# Side-chain swaps in a nanobody against YafQ

The target is the mRNA interferase YafQ.

Target sequence: MKIRTAPTFERNYKALKKKHYDMNKFEVVLDLLLSQDIEQLVYKYKDHALKGNKKGLRELHIENDWLLVYRIDNGCLELWLLATGSHDQVFRNT

Starting nanobody, numbered sequentially along its chain: QVQLVESGGGLVQPGGSLRLSCAASGFDPSKYRLYNMGWFRQAPGQGLEAVAAIFIKSGRTYYADSVKGRFTISRDNSKNTLYLQMNSLRAEDTAVYYCAALVKPPGRGFGVDTYWGQGTLVTVSS

Predicted starting complex, target first:
């Protein structure tokens, strides 16, 4: 499984790092995604599918108000990191 | 230096079987975290297709719908060798098969490296 990043995710990640978020928490979650540890993603991080106009995307909570939006492209087995940050930041234009 | 070397390709009749191997070397566990390994294939004039993968820590497997029930991915933990058992082969399975490994070098962030083998040709023909 390869990692791809959207431009929005890259801006989000840099902003969180500049605000001194604990990026070790993101790395723990990334390890689980790249390892496909489904049980921990669901039970610890509330991983779930999004619906409506965001169908095909998934969301998890690194913390209560620190979200990660992603998708997995099974055709090429790629992990797409799409957005991360507060609920307001991640869903601002939806 | 991380190296992947595929073997086991060849010519086989429809309904036949082959076993592909991928020998992995040069992984320094103090420098790299191995997340998953897999098999990809490319038929002439086609894009690269993910065939099967194994996730090292969880042991979970992935198979493309076109190969489910016919192909089995496995790994010898002691030898860092990946296998693909291909049964009930069809003409549409004809392709160059590549082994790939996803690793994370040490450090912060989400940077990962993918290593590829040179490929092994599988031809399924009467």
């Amino acid at each position: 499984m390869k990692i791809r990043t959207a431009p929005t995710f890259e801006r989000n990640y840099k902003a969180l790092k500049k605000k001194h978020y604990d990026m070790n928490k993101f790395e723990v979650v990334l390890d689980l995604l790249l390892s496909q540890d489904i049980e921990q993603l669901v039970y610890k991080y509330k991983d779930h599918a999004l619906k409506g106009n965001k169908k095909g995307l998934r969301e998890l909570h690194i913390e209560n108000d620190w979200l990660l939006v992603y998708r997995i492209d099974n055709g090429c087995l790629e992990l797409w990191l799409l957005a991360t940050g507060s609920h307001d930041q991640v869903f601002r234009n939806t | 230096q991380v190296q992947l070397v595929e073997s086991g390709g060849g010519l086989v009749q429809p309904g036949g079987s082959l076993r592909l191997s991928c020998a992995a070397s040069g992984f320094d566990p103090s420098k790299y975290r191995l997340y998953n390994m897999g098999w990809f294939r490319q038929a002439p004039g086609q894009g690269l297709e993910a065939v099967a993968a194994i996730f090292i820590k969880s042991g979970r497997t992935y198979y493309a719908d076109s190969v489910k029930g016919r192909f089995t991915i496995s790994r010898d933990n002691s030898k860092n060798t990946l296998y693909l058992q291909m049964n009930s082969l069809r003409a549409e399975d004809t392709a160059v098969y590549y082994c790939a490994a996803l690793v994370k070098p040490p450090g912060r962030g989400f940077g990962v490296d993918t290593y590829w083998g040179q490929g092994t040709l599988v031809t399924v023909s009467s």

All structures and binding effects here are computed, and only experiments could confirm them.

## Step 1. Tyr35Thr and Phe110Tyr

The starting nanobody is the first parent sequence, meaning the best design so far. What happens when it takes Tyr35Thr in CDR1 and Phe110Tyr in CDR3?

Prediction: Computed affinity falls sharply, and neither swap is kept. In the parent, Tyr35 hydrogen-bonds to target Asp31 and rests against target Leu34, while Phe110 meets target Tyr13, Phe26 and Leu30. The variant cannot be placed reliably on YafQ, and the effects of the swaps cannot be separated.

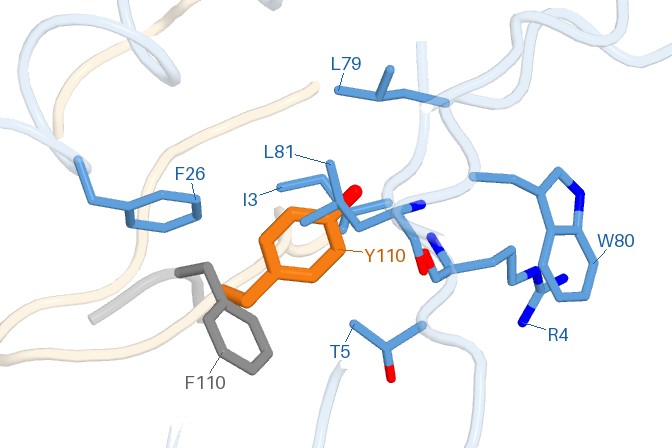
Phe110Tyr, with the variant laid onto the earlier pose, shows the old side chain in gray, the new in orange, and target residues including Ile3, Phe26 and Leu81 in blue. The close-ups each come from a single predicted structure, whose polar contacts are dashed; the text goes by what most predictions agree on, which may be fewer bonds.

## Step 2. Arg60Tyr

How does the binder respond to Arg60Tyr in CDR2?

Prediction: Modelled affinity holds about level, so the parent sequence stays. Arginine lies against target Gln36 and Ile38, whereas tyrosine keeps only Gln36. The positive charge appears dispensable here.

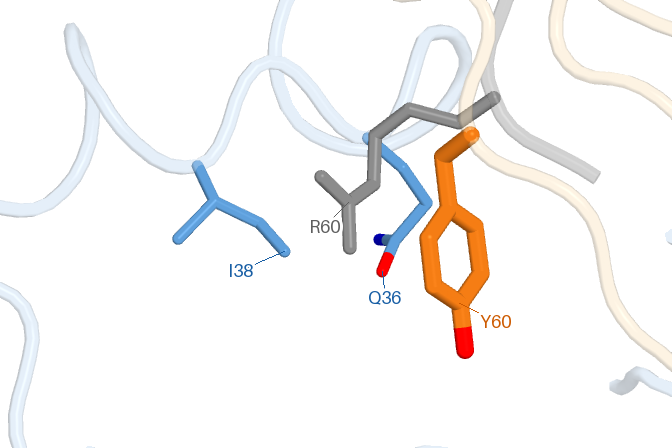
Arg60Tyr is shown beside target Gln36 and Ile38.

## Step 3. Tyr35Leu

What does Tyr35Leu do in the binder's CDR1?

Prediction: Expected affinity falls steeply, and Tyr35 stays. No dependable bound arrangement emerges, so the new contacts are unknown. Leucine is hydrophobic but lacks the ring and hydroxyl with which tyrosine engages target Asp31 and Leu34, a plausible reason for the loss.

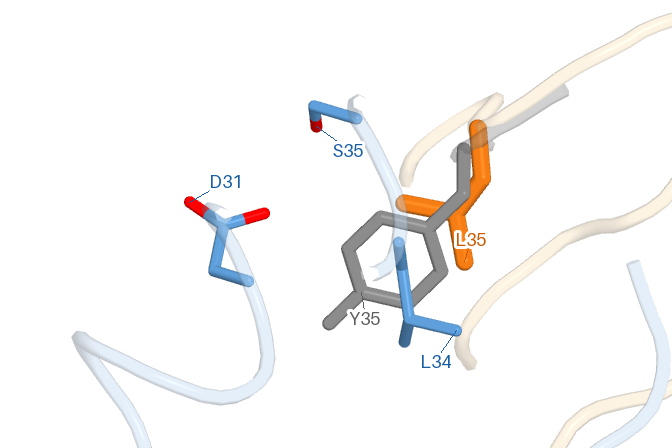
Tyr35Leu is shown with target Asp31, Leu34 and Ser35.

## Step 4. Ser58Val

Ser58Val puts a branched, nonpolar side chain in the binder's CDR2. What follows?

Prediction: Computed affinity rises, and Val58 joins the parent sequence. Serine's hydrogen bond to the backbone of target Ser35 gives way to valine's contact with target Asp37. Binder Lys57 now meets Ser35 and forms a salt bridge with Asp37, while binder Arg60 loosens from target Gln36 and Ile38. The benefit may come from the loop settling differently.

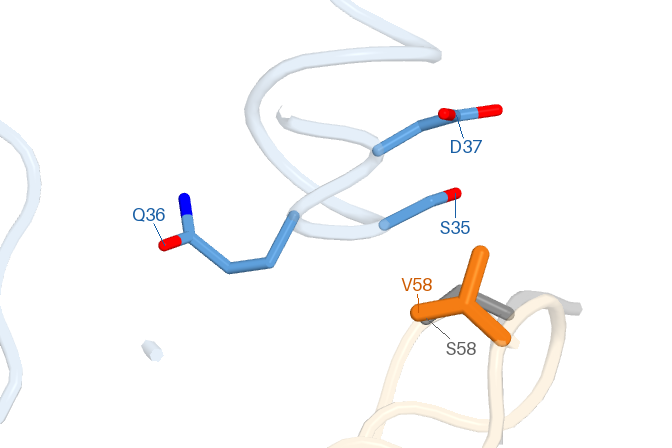
Ser58Val appears next to target Ser35, Gln36 and Asp37.

## Step 5. Lys57Asn

What is the effect of Lys57Asn at the neighboring CDR2 position?

Prediction: Modelled affinity falls, so Lys57 is retained. Asparagine loses the salt bridge to target Asp37 and only grazes target Ser35, although binder Ala50, Phe55 and Arg60 gain contacts. The lost charge pair may matter in this particular parent, or asparagine itself may suit the loop poorly.

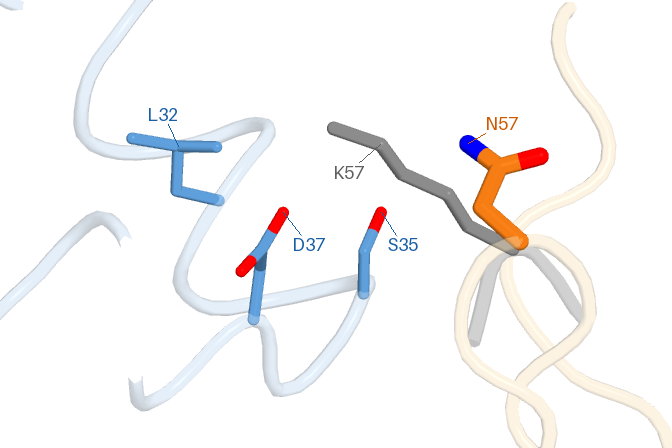
Lys57Asn is drawn with target Leu32, Ser35 and Asp37.

## Step 6. Arg33His

How does the binder fare with Arg33His in CDR1?

Prediction: There is little change in expected affinity, and the swap is set aside. Arginine's salt bridge to target Asp31 disappears, and histidine merely brushes target Ser35. Binder Ala50 gains contact with target Leu77, so the bridge either contributes little or is compensated for.

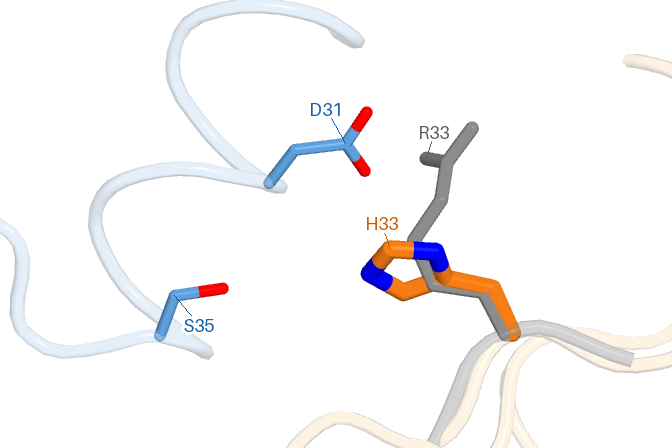
Arg33His is shown near target Asp31 and Ser35.

## Step 7. Arg60Asn

Arg60Asn places a short amide in the binder's CDR2. What is the result?

Prediction: Computed affinity falls, and the parent sequence stands. Arginine only skims target Gln36 and Ile38 in this parent, while asparagine hydrogen-bonds to the Gln36 backbone. These contacts do not explain the decline, a reminder that an added hydrogen bond need not be a net gain.

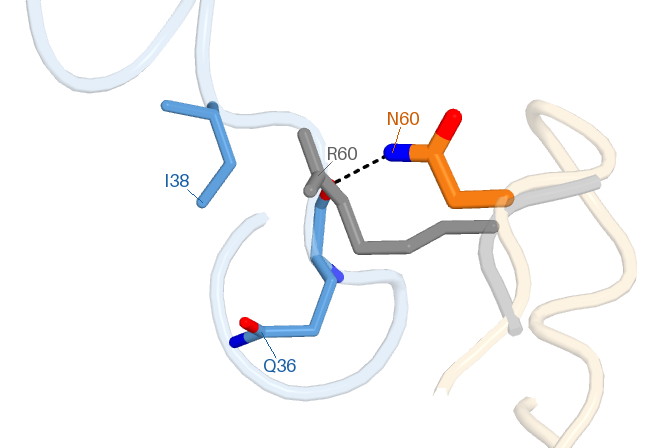
Arg60Asn appears beside target Gln36 and Ile38.

## Step 8. Gly109His

What happens when Gly109His adds a side chain to the binder's CDR3?

Prediction: Modelled affinity is essentially unchanged, so Gly109 remains. Glycine's backbone hydrogen bond to target Glu27 is replaced by a glancing contact. Binder Ala50 and Arg60 pick up target Leu77 and Ile38, respectively, which may offset the loss.

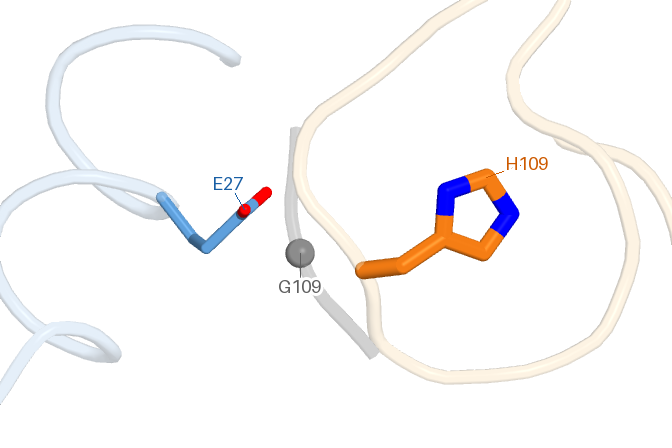
Gly109His is drawn with target Glu27.

## Step 9. Phe55Tyr and Thr114Tyr

What comes of pairing Phe55Tyr in the binder's CDR2 with Thr114Tyr in CDR3?

Prediction: Expected affinity rises, and both swaps are carried forward. Tyr55 keeps phenylalanine's contacts with target Ser35 and Gln36 but leaves target Met1. Tyr114 hydrogen-bonds to the Met1 backbone, where threonine had no lasting partner. Among other shifts, binder Asn36 loses its hydrogen bonds to the backbones of target Met1 and Leu34. The longer reach of Tyr114 may help, but neither swap can be credited alone.

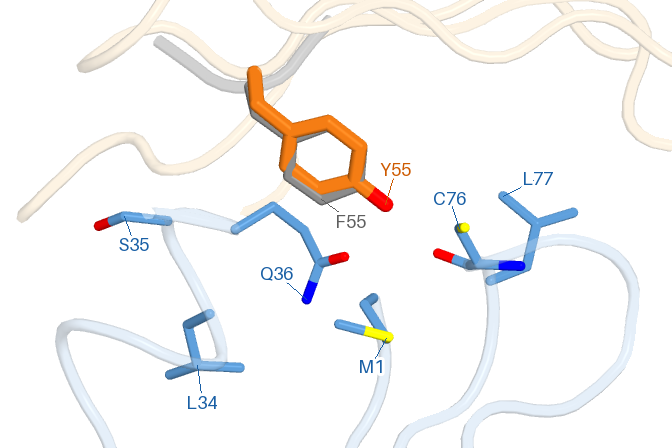
Phe55Tyr is shown among target residues including Met1, Ser35 and Gln36.

## Step 10. Asn36Glu

Asn36Glu brings a negative charge into the binder's CDR1. How does that play out?

Prediction: Computed affinity rises, and Glu36 enters the parent sequence. Asparagine has only marginal contact with target Met1, whereas glutamate hydrogen-bonds to its backbone. Binder Tyr114 also settles against target Lys2. A longer, acidic side chain plausibly suits the positive charge around the start of the target chain.

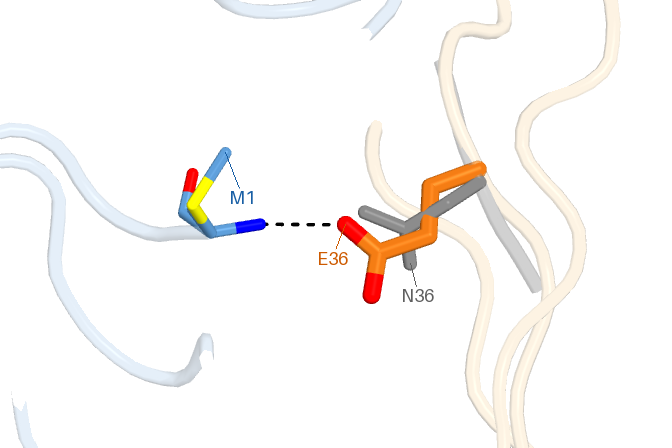
Asn36Glu appears next to target Met1.

## Step 11. Val58Ala and Arg60Lys

What do Val58Ala and Arg60Lys do together in the binder's CDR2?

Prediction: Modelled affinity hardly moves, and neither swap is adopted. Alanine gives up valine's contact with target Asp37, while lysine trades arginine's contact with target Ile38 for a hydrogen bond to target Gln36. New hydrogen bonds from binder Ala50 and Tyr62 to the target backbone at Gly75 and Asn74 may balance the lost packing.

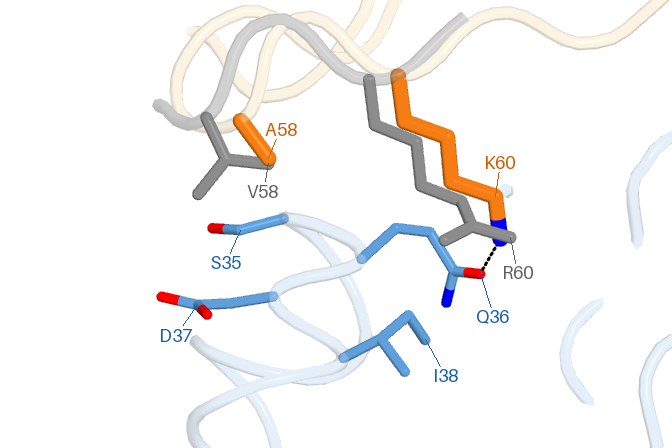
Val58Ala and Arg60Lys are drawn with target Ser35, Gln36, Asp37 and Ile38.

## Step 12. Tyr35Phe

Tyr35Phe removes a hydroxyl from the binder's CDR1. What is the effect?

Prediction: Expected affinity falls, so tyrosine stays. Phenylalanine still lies against target Asp31, Leu34 and Ser35 but cannot hydrogen-bond to Asp31. This suggests that the hydroxyl matters, although binder Arg108 also loses contact with target Met23 and Asn24.

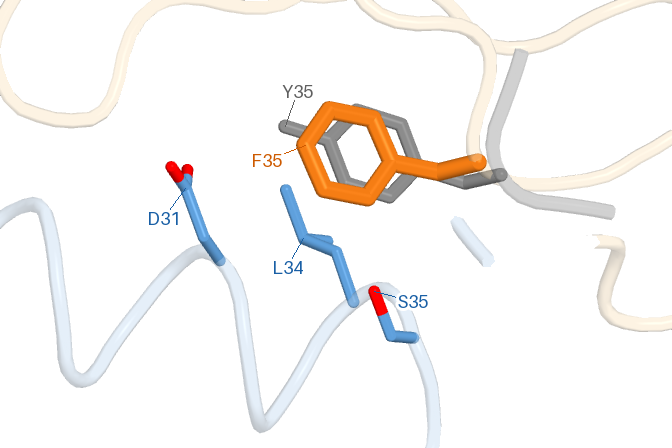
Tyr35Phe is shown beside target Asp31, Leu34 and Ser35.

## Step 13. Lys104His

How does Lys104His in CDR3 affect the binder?

Prediction: The swap brings a large fall in computed affinity and is dropped. Lysine's salt bridge with target Glu27 is lost, while histidine contacts target Glu27, Leu30 and Leu34 and hydrogen-bonds to target Asp31. Farther away, binder Ala50, Arg60 and Tyr62 lose contacts. Fitting a ring against this helix may shift the binder at the expense of the remaining interface.

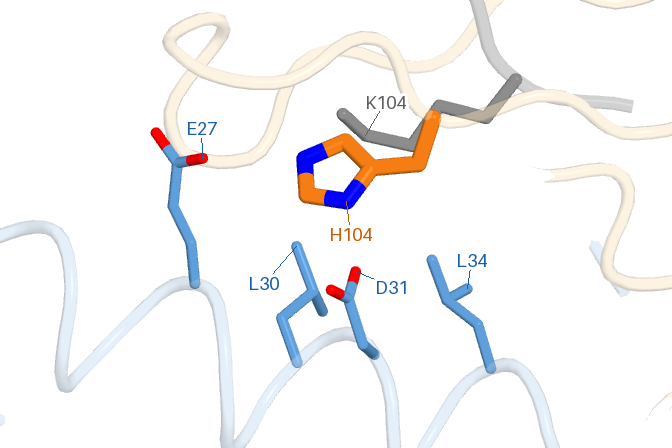
Lys104His appears with target Glu27, Leu30, Asp31 and Leu34.

## Step 14. Tyr62Arg

What follows from Tyr62Arg in the binder's CDR2?

Prediction: Modelled affinity stays about the same, and Tyr62 is retained. Tyrosine rests on target Gly75 and Cys76, while arginine keeps Cys76 and hydrogen-bonds to the Gly75 backbone. Binder Tyr114 loses its hydrogen bond to target Met1. This target loop seems to accept either large, polar side chain.

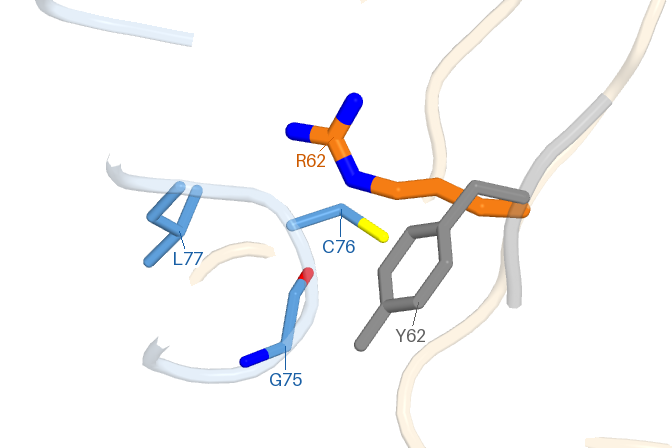
Tyr62Arg is drawn near target Gly75, Cys76 and Leu77.

## Step 15. Glu36Lys

Glu36Lys reverses a charge in the binder's CDR1. What happens?

Prediction: Expected affinity falls sharply, and Glu36 stays. Lysine hydrogen-bonds to the backbone of target Cys76 instead of Met1, and binder Tyr114 parts from target Lys2. Repulsion near the target's amino terminus and Lys2 is a reasonable explanation.

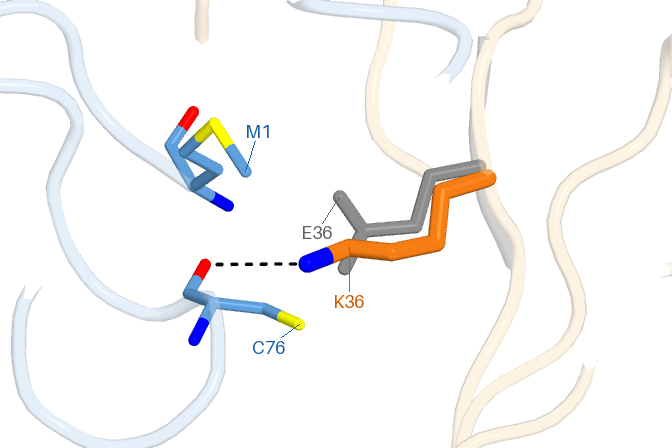
Glu36Lys is shown with target Met1 and Cys76.

## Step 16. Tyr35Leu

How does the CDR1 swap Tyr35Leu fare in the current parent sequence?

Prediction: Computed affinity falls, and the swap is not kept. The drop is milder than in step 3, and this time the complex can be modelled. Leucine retains target Leu34 but loses target Asp31 and Ser35, suggesting that hydrophobic contact alone cannot replace tyrosine on this helix.

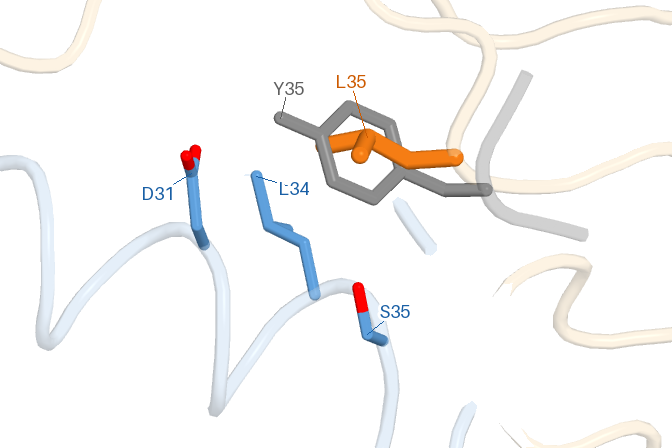
Tyr35Leu appears beside target Asp31, Leu34 and Ser35.

## Step 17. Glu36His and Lys104Asn

What results when the binder takes Glu36His in CDR1 with Lys104Asn in CDR3?

Prediction: Modelled affinity falls far below that of the parent sequence, which stands. Histidine preserves the hydrogen bond to the target Met1 backbone but lacks glutamate's charge. Asparagine loses lysine's salt bridge to target Glu27 and finds no stable partner. Either swap, or both, could be responsible.

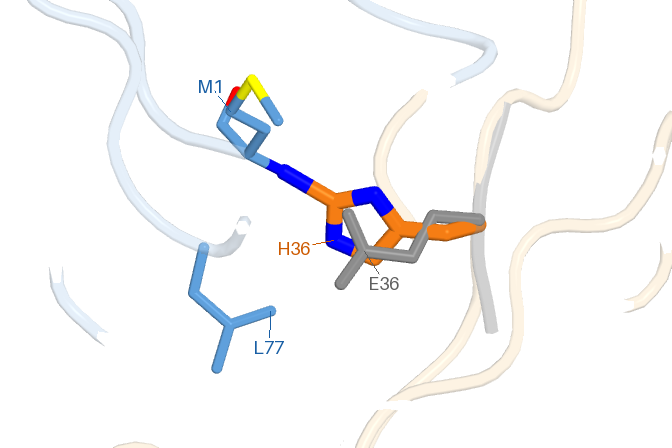
Glu36His is drawn with target Met1 and Leu77.

## Step 18. Lys57Ala

Lys57Ala trims a side chain in the binder's CDR2 to a methyl group. What is the outcome?

Prediction: Expected affinity is roughly level, and the parent keeps Lys57. Alanine loses the salt bridge to target Asp37 and most contact with target Ser35. Binder Arg60 gains a hydrogen bond to the target Gln36 backbone, and binder Tyr114 leans on target Met1. The bridge therefore looks dispensable here, and its loss alone may not explain step 5.

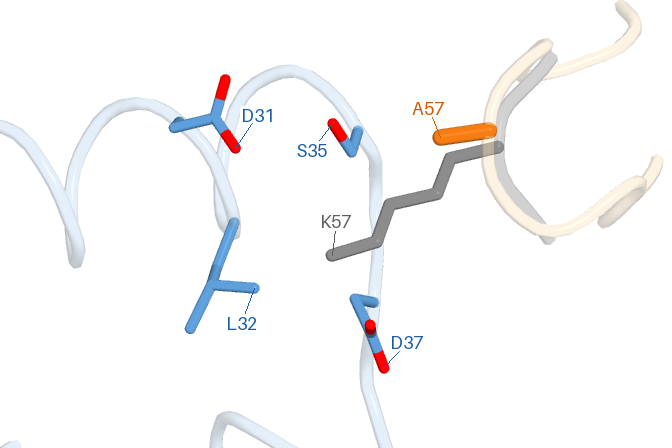
Lys57Ala is shown near target Asp31, Leu32, Ser35 and Asp37.

## Step 19. Phe110Ser

What does Phe110Ser, from aromatic to small and polar, do in the binder's CDR3?

Prediction: Computed affinity rises, and Ser110 is kept. Phenylalanine nestles among target residues including Ile3, Phe9, Tyr13, Phe26 and Leu30, whereas serine makes no persistent contact. Binder Lys104 also loses its salt bridge to target Glu27. Meanwhile, binder Ala50 and Tyr62 gain hydrogen bonds to the target backbone at Gly75 and Asn74. Local contacts do not explain the rise, but removing the ring may let the binder sit better against that loop.

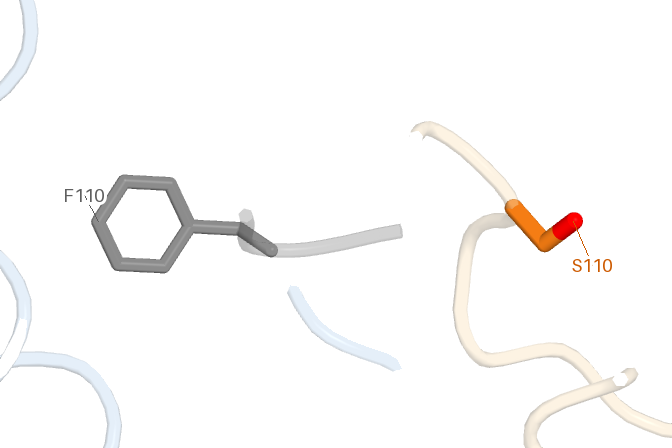
Phe110Ser is shown with the old binder laid onto the new pose and no target residue close enough to draw.

## What YafQ wants from a binder

The best design overall comes from step 19 and carries Asn36Glu, Phe55Tyr, Ser58Val, Phe110Ser and Thr114Tyr. Its predicted affinity is far above that of the start, and its interface is modelled with confidence.

Final sequence: QVQLVESGGGLVQPGGSLRLSCAASGFDPSKYRLYEMGWFRQAPGQGLEAVAAIYIKVGRTYYADSVKGRFTISRDNSKNTLYLQMNSLRAEDTAVYYCAALVKPPGRGSGVDYYWGQGTLVTVSS

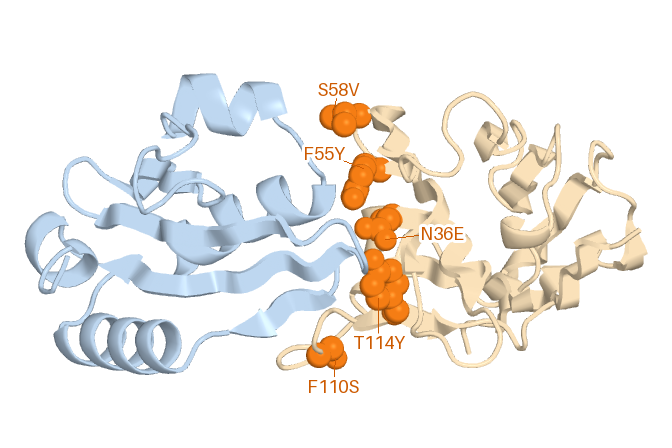
The final complex shows the target in pale blue and the binder in pale orange, with side chains that differ from the start as orange spheres.

The predictions most clearly favor tyrosine at binder position 35, with its ring against the target helix and a hydrogen bond to target Asp31. They also favor glutamate at binder position 36, reaching the target Met1 backbone. Binder Tyr114 and Asp113 engage target Lys2 nearby, although Tyr114 is supported only jointly with Tyr55.

In CDR2, the models prefer nonpolar valine to serine at position 58, beside target Asp37. Binder position 60 tolerates tyrosine, or lysine alongside Ala58, and position 62 accepts tyrosine or arginine against the target loop around Gly75. In CDR3, they favor lysine at 104, even though its salt bridge does not persist, and small serine over phenylalanine at 110.

The predictions argue against leucine or phenylalanine at binder position 35, lysine at 36, asparagine at 57 or 60, and histidine at 104. They favor the fit of the whole interface over extra contacts at any single side chain.